How does a binder grip a surface where greasy side chains sit right beside charged ones? The thiamine biosynthesis protein ThiS, from the Bacteroidota/Chlorobiota group, poses that problem: its strands and loops mix alanine, valine and isoleucine with acids and bases that are costly to strip of water.

The target sequence: MTILVNGNTHDIEGEQTLEELLLEFEISKEMKGIAVALNDDVIPKKMWSDTKVQSSDRIEIIRAVQGG

The starting binder, a nanobody: EVQLVESGGGLVQPGGSLRLSCAASGRTDSIKFMGWFRQAPGQEREFVALIRWDGDAADYSDSAKGRFTISRDNAKNTVYLQMNSLKPEDTGVYFCAALSRGTQLLDYWGQGTQVTVSS

Co-folded model of the target and the binder:
């Protein structure tokens, strides 16, 4: 099934949680500079494992980046 | 183009309270989310709180939950961070950040406002 991550298409196989999807982007709950929204709803880290990703979902990852 | 200006930082004793403000200007109709990150000296910036610009959905770091509240005033294009029960480990520069629609890169950032919690 197909989803959007920061406006880019991603194909995922089978059912995944938000936590599992974020690990593909090398993002875990232990990281400090991360916030995530699903369909414009901000999802707390404690809910990442309980949030299932569905076809056509839109995921926005907000990550603090050290300035160049 | 979005510009962010933080205010409200200061020196406070442990257990005290502060309210931070972040005023947005420019192309504010493009904002999807606004939030707060903080940075202690020698540390990476860490997430504190985020709120959806057009709703009440919010998220907090573990260290902020129960003590901090993020809110917004769309009439003033301003986001607030109410910080209660402050601890010395909350000390740092607090940065406002915004994610706007139509960009792959986050982020507009403010200049930061210093919060110091010391007895």

Numbering runs sequentially along each chain, not by an antibody scheme. The structures and binding outcomes here are all a computer model's predictions, not measurements. Each design is compared with its parent, the best design so far. The first parent is the starting nanobody, which the model cannot place reliably.

The first design changes Ala57 to Ser in CDR2, and computed binding goes up. The nanobody now has a defined pose, with Ser57 hydrogen-bonding to the backbone of target Val42. The added hydroxyl plausibly anchors it to this loop. Ser57 is kept.

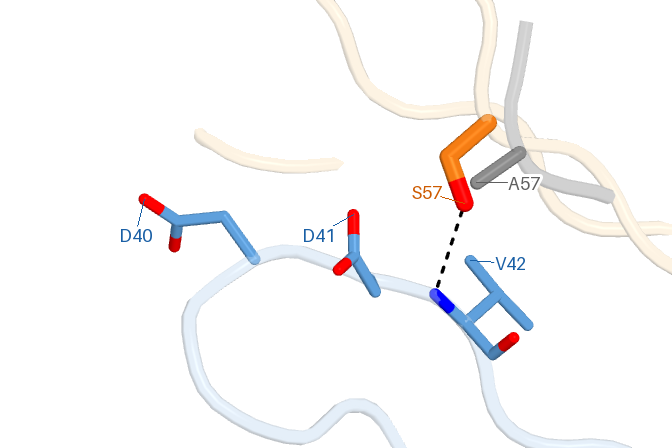
Ala57 to Ser, with the old side chain gray, the new one orange, and target Asp40, Asp41 and Val42 blue. These views use one predicted model apiece and draw its polar contacts as dashes; the discussion ignores those that don't recur across predictions.

Next come Asp54 to Arg in CDR2 and Thr103 to Ile in CDR3. The modelled interaction gets stronger, and both carry forward. Neither position holds a steady target contact before or after, and binder Arg52 loses a salt bridge to target Asp41, so the contacts leave the gain unexplained.

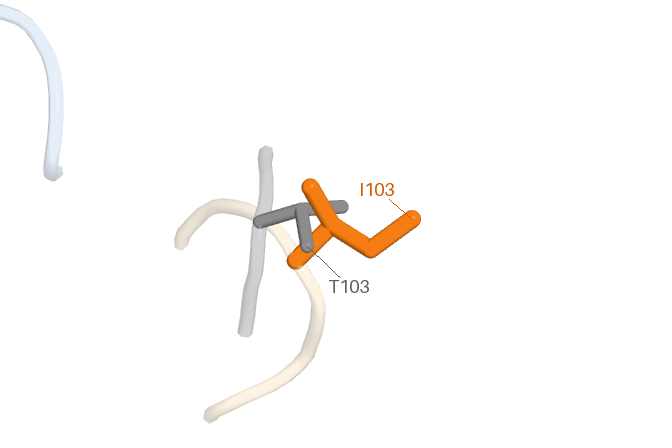
Thr103 to Ile, with no target residue near enough to draw.

Changing Ser57 to Met is predicted to impair binding severely. The model no longer finds a trustworthy pose. Methionine is longer and lacks the hydroxyl that bonds to the target's Val42 backbone, and either difference could matter. Serine stays.

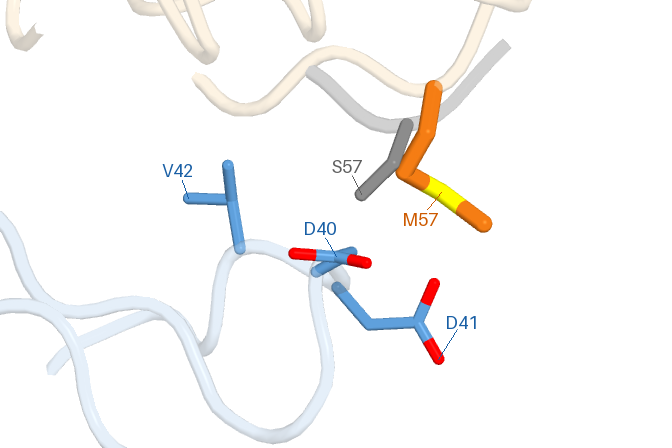
Ser57 to Met beside target Asp40, Asp41 and Val42.

Arg52 to Gln in CDR2, with Leu106 to Thr in CDR3, is computed to be favorable and becomes the parent. Like arginine, Gln52 lies against target Asp40 and hydrogen-bonds to its backbone, so that job apparently needs no charge. Position 106 has no lasting contact either way. Elsewhere, binder Trp109 settles against target Ile62, while binder Arg101 comes near the like-charged target Arg58.

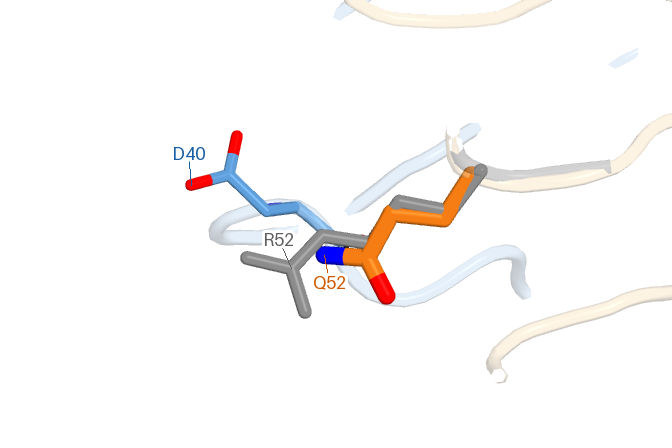
Arg52 to Gln beside target Asp40.

With Phe33 to Thr in CDR1, computed binding drops sharply. The ring spans target Ala37, Asp40, Val42 and Glu60, whereas threonine only grazes target Ile62. Binder Leu50 and Gln52 shift their packing, but seemingly cannot replace that broad coverage. Phe33 stays.

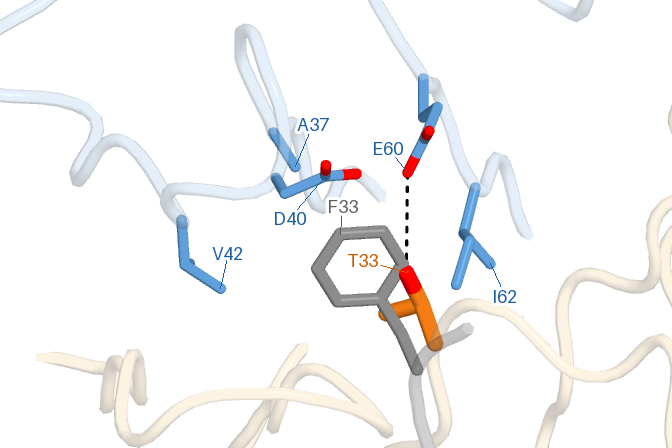
Phe33 to Thr among target Ala37, Asp40, Val42, Glu60 and Ile62.

Another design combines Phe33 to Met, Leu50 to Arg, Asp59 to Asn and Leu105 to Val. It is far inferior by the score and is dropped, with no dependable pose. In the parent, Leu50 in CDR2 covers target Val42 and Ile62, an unwelcoming place for a charge. The other three positions also touch the target, so blame cannot be assigned.

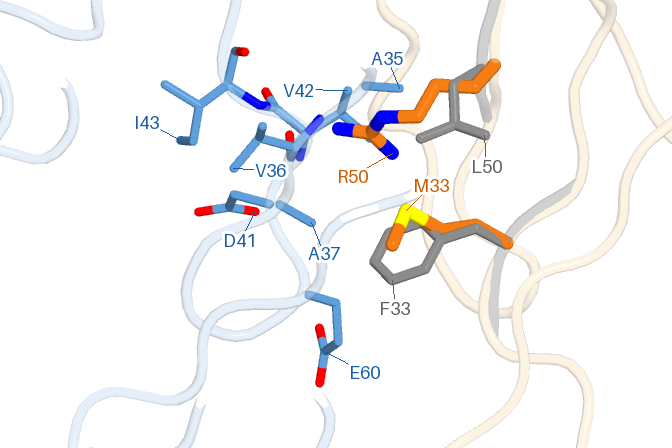
Phe33 to Met and Leu50 to Arg, laid onto the parent's pose near target Ala35, Ala37, Val42 and Glu60.

Lys32 to Asn, in the binder's CDR1, leaves computed binding about level. Lysine forms salt bridges with target Asp40 and Glu60 but sits near target Arg58. Asparagine hydrogen-bonds to both acids without that repulsion, and binder Arg101 picks up a salt bridge to Asp40. These trades may cancel. The parent keeps lysine.

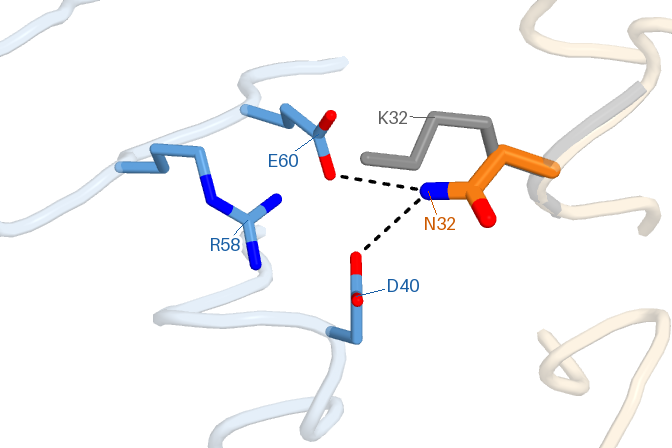
Binder Lys32 to Asn with target Asp40, Arg58 and Glu60.

Phe33 to Trp, Ser57 to His, Leu99 to Glu and Arg101 to Tyr together make the modelled interaction much weaker. The pose becomes uncertain, and none is kept. Leu99 in CDR3 rests on target Glu60 and Ile62, so glutamate would put acid against acid. Losing the serine hydroxyl may add to the cost.

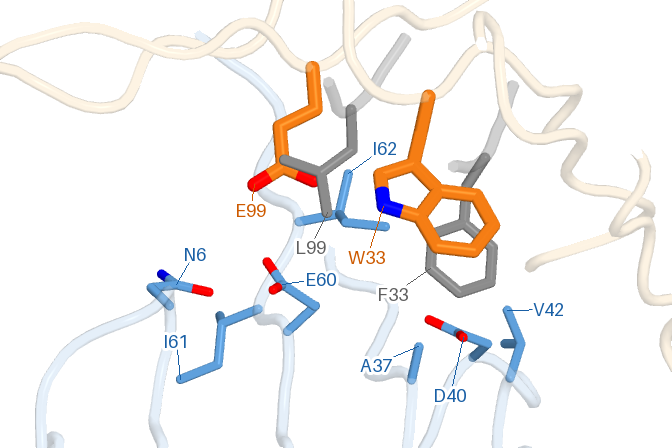
Phe33 to Trp and Leu99 to Glu near target Ala37, Val42, Glu60 and Ile62.

The next set is Gln52 to Arg, Ser57 to Pro, Leu99 to Gly and Asp107 to Thr. Computed binding falls steeply, no clear pose emerges, and the parent stands. Earlier parents tolerate Arg52, so likelier causes are proline, which cannot donate a hydrogen bond to target Val42, and glycine, which has no side chain to cover target Ile62.

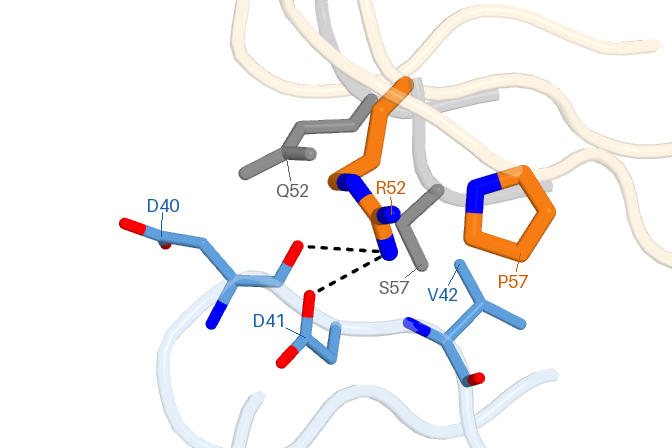
Gln52 to Arg and Ser57 to Pro beside target Asp40, Asp41 and Val42.

Pairing Phe33 to Tyr with Asp59 to Ile is computed to be highly unfavorable, and the pair is discarded. The parent's Asp59, in CDR2, fits against target Val42 and Pro44, and its Phe33 also reaches Val42. Without a reliable pose, this design alone cannot show which change does the harm.

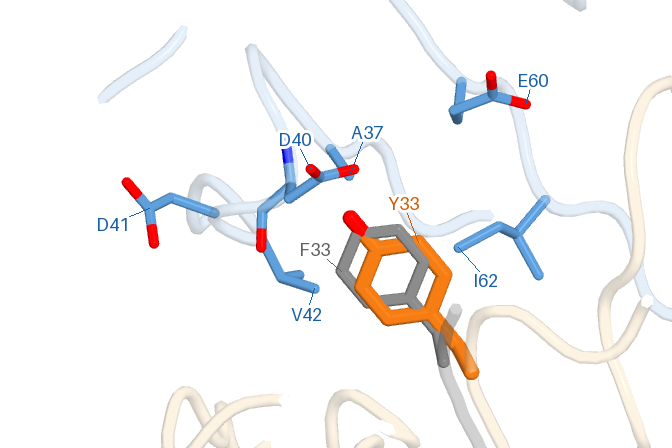
Phe33 to Tyr among target Ala37, Asp40, Val42 and Glu60.

Asp59 to Tyr, on its own, makes the modelled interaction far weaker. The model cannot settle on a placement, and aspartate stays. The spot beside target Val42 and Pro44 may need a short polar side chain, which also casts suspicion on the preceding Ile59.

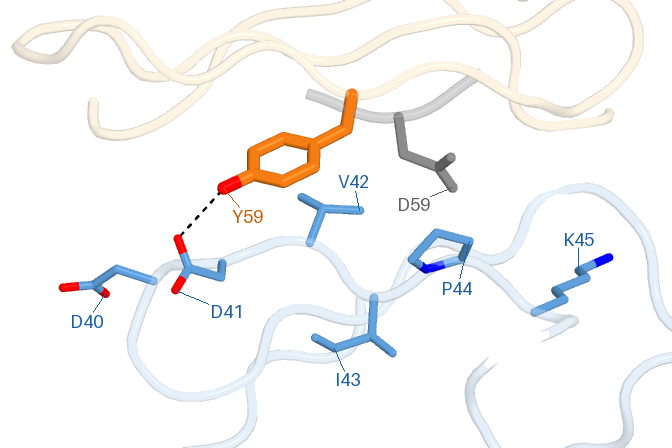
Asp59 to Tyr near target Val42, Ile43 and Pro44.

Ser57 to Arg with Asp59 to Trp is predicted to impair binding greatly and is set aside. Two small residues that meet the target's Val42 loop become bulky, and the pose is no longer credible. Crowding is a reasonable inference, in line with the earlier losses at both positions.

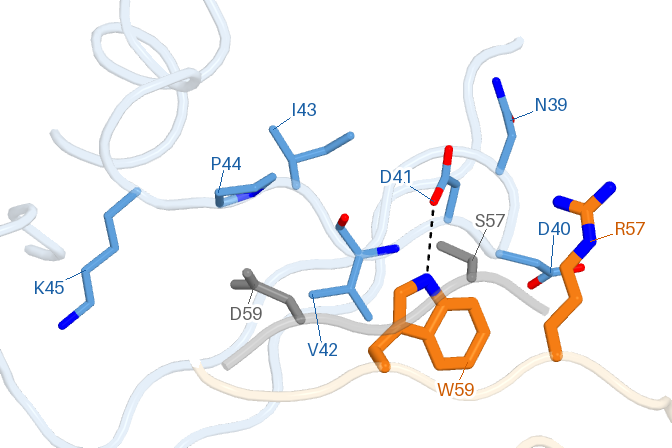
Ser57 to Arg and Asp59 to Trp along target Asp41, Val42, Ile43 and Pro44.

When Phe33 goes to Leu and Leu99 to Ala, computed binding goes down. Leu33 touches target Ala37 and Ile62 but gives up Asp40, Val42 and Glu60. Ala99 retains Ile62 and also loses Glu60. Binder Lys32 loses its salt bridge to that acid, and binder Trp109 leaves Ile62. Thinner coverage probably explains the decline, and the parent remains.

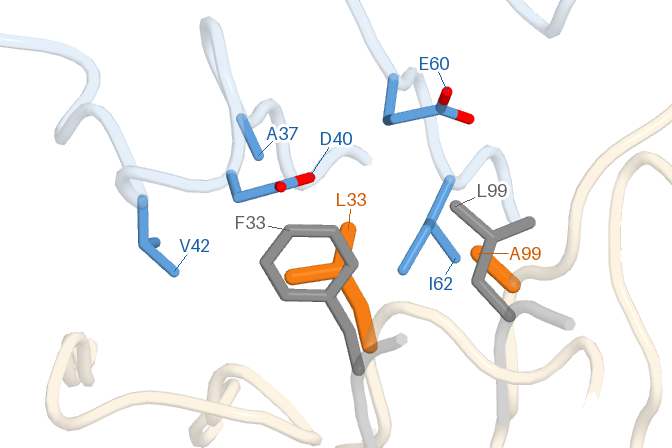
Phe33 to Leu and Leu99 to Ala with target Ala37, Asp40, Val42, Glu60 and Ile62.

Phe33 to Tyr, now with Arg101 to Gly, is predicted to improve binding, and both carry forward. The ring still covers target Ala37, Val42 and Glu60, and gains a hydrogen bond to Glu60. Glycine removes a positive charge near target Arg58. In CDR3, Gln104 now hydrogen-bonds to target Asn8, and Leu105 pairs backbones with target Asn6. Either change could drive the gain, but Tyr33 is evidently tolerated, pointing again to Ile59 in the earlier pairing.

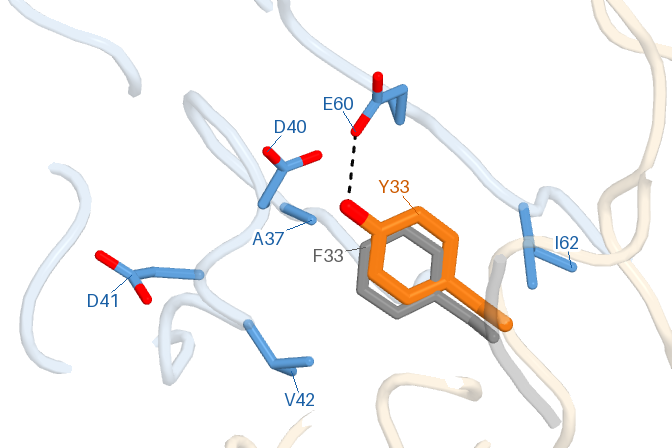
Phe33 to Tyr beside target Ala37, Val42, Glu60 and Ile62.

Changing binder Lys32 to Gly, Gln52 to Lys, Ala97 to Gly and Leu99 to Val gives a design far inferior by the score. It has no convincing pose and is dropped. Removing the lysine's salt bridges to target Asp40 and Glu60 while trimming two side chains at target Ile62 may cost both polar and nonpolar grip.

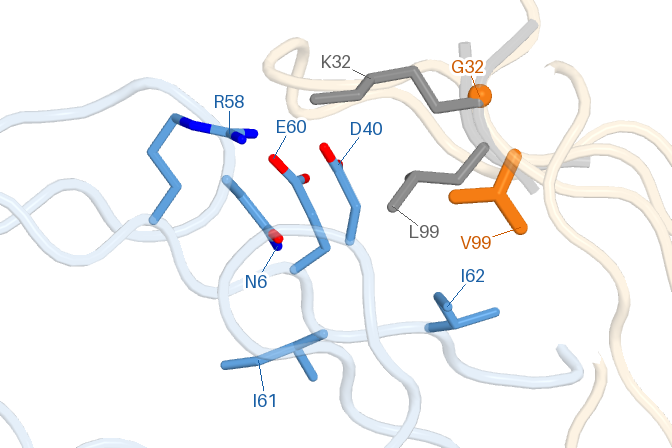
Binder Leu99 to Val and Lys32 to Gly near target Asp40, Arg58, Glu60 and Ile62.

With Leu50 to Gln and Ile103 to Lys, the modelled interaction weakens drastically, leaving the pose in doubt and the parent in place. Leu50 covers target Ala35, Val42 and Ile62, while Ile103 only brushes target Asn6 and Gly7. A polar amide on the hydrophobic patch is therefore the likelier problem.

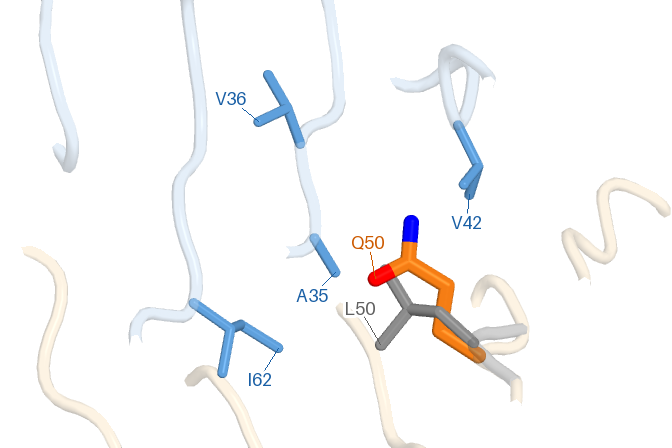
Leu50 to Gln, laid onto the parent's pose by target Ala35, Val36, Val42 and Ile62.

Tyr33 to Lys plus Ile103 to Leu is computed to be strongly unfavorable, and neither is kept. No reliable pose remains. Position 103 sees a mild swap at a marginal contact, so the lost ring is the main suspect: lysine might pair with target Glu60, but offers no flat face for target Ala37 and Val42.

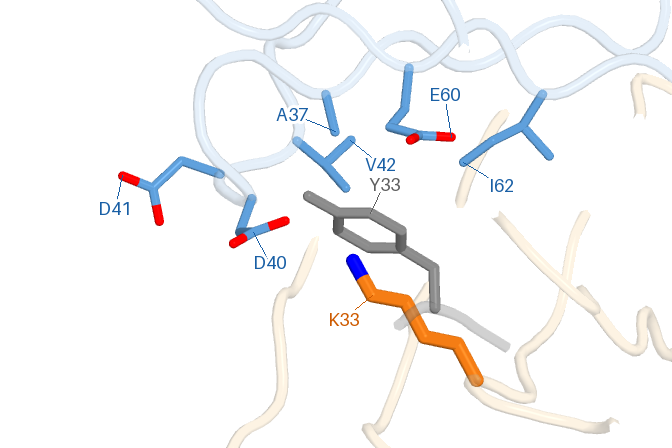
Tyr33 to Lys among target Ala37, Asp40, Val42 and Glu60.

Gln52 to Asn, Leu99 to Ala, Leu105 to Phe and Asp107 to Leu arrive together. Computed binding rises, making this the parent. Asn52 retains the hydrogen bond to the target's Asp40 backbone, and Phe105 lies on target Asn6 and Glu60, though without leucine's backbone bond. Ala99 touches only target Ile62, which Leu107 now also covers, where aspartate merely skimmed target Arg63.

Binder Tyr33 shifts from target Val42 toward Ile62 and Asp40, bonding to the latter's backbone. Better burial of Ile62 may outweigh the losses, which include links from binder Lys32 to target Glu60 and from binder Arg45 to target Gln66. No single change can claim the credit.

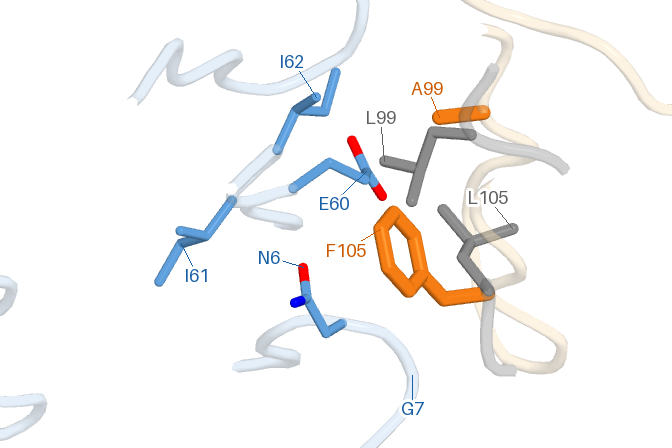
Leu105 to Phe and Leu99 to Ala near target Asn6, Glu60 and Ile62.

Ser30 to Ile in CDR1, with Ser100 to Thr in CDR3, leaves predicted binding essentially unchanged. Position 30 has no steady contact, and either residue at 100 just grazes target Glu60, so little seems to be at stake. Neither change is adopted.

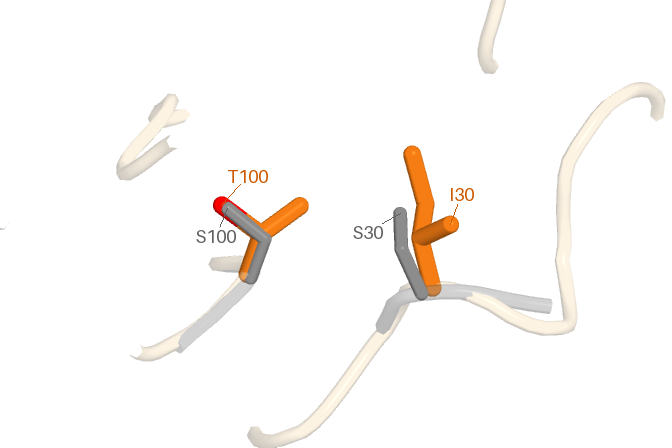
Ser100 to Thr and Ser30 to Ile, with no target residue near enough to draw.

The best design overall is thus the one that introduces Asn52, Ala99, Phe105 and Leu107, on top of Tyr33, Arg54, Ser57, Gly101, Ile103 and Thr106. Its predicted binding is far better than the start's, and its interface is modelled with confidence.

Its sequence: EVQLVESGGGLVQPGGSLRLSCAASGRTDSIKYMGWFRQAPGQEREFVALINWRGDSADYSDSAKGRFTISRDNAKNTVYLQMNSLKPEDTGVYFCAAASGGIQFTLYWGQGTQVTVSS

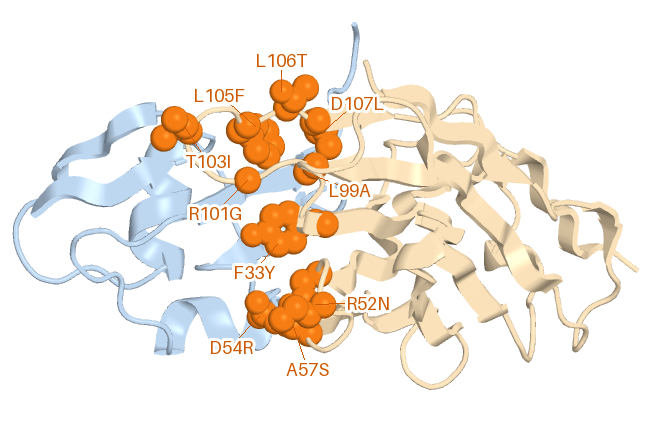
The whole final complex, with the target pale blue, the binder pale orange, and side chains that differ from the start as orange spheres.

For this face of ThiS, the predictions favor a hydrophobic center with well-fitted polar edges. Binder position 33 does best with Phe or Tyr over target Ala37 and Glu60, where tyrosine can also hydrogen-bond. Binder Leu50, Ala99 and Leu107 give target Ile62 nonpolar company, and Phe105 covers target Asn6 and Glu60. Framework Phe37, Phe47 and Trp109 extend the packing, though no design varies them.

Along the target loop from Asp40 to Pro44, the predictions favor the binder's small, polar Ser57 and Asp59, plus a donor such as Asn or Gln at 52 for the Asp40 backbone. Binder Lys32 and Arg54 meet the loop's acids, although Asn at 32 does about as well. The things to avoid are bulk at 57 or 59, loss of the ring at 33 and, on the weaker evidence of combined changes, a polar residue at 50, an acid at 99 or added positive charge near target Arg58.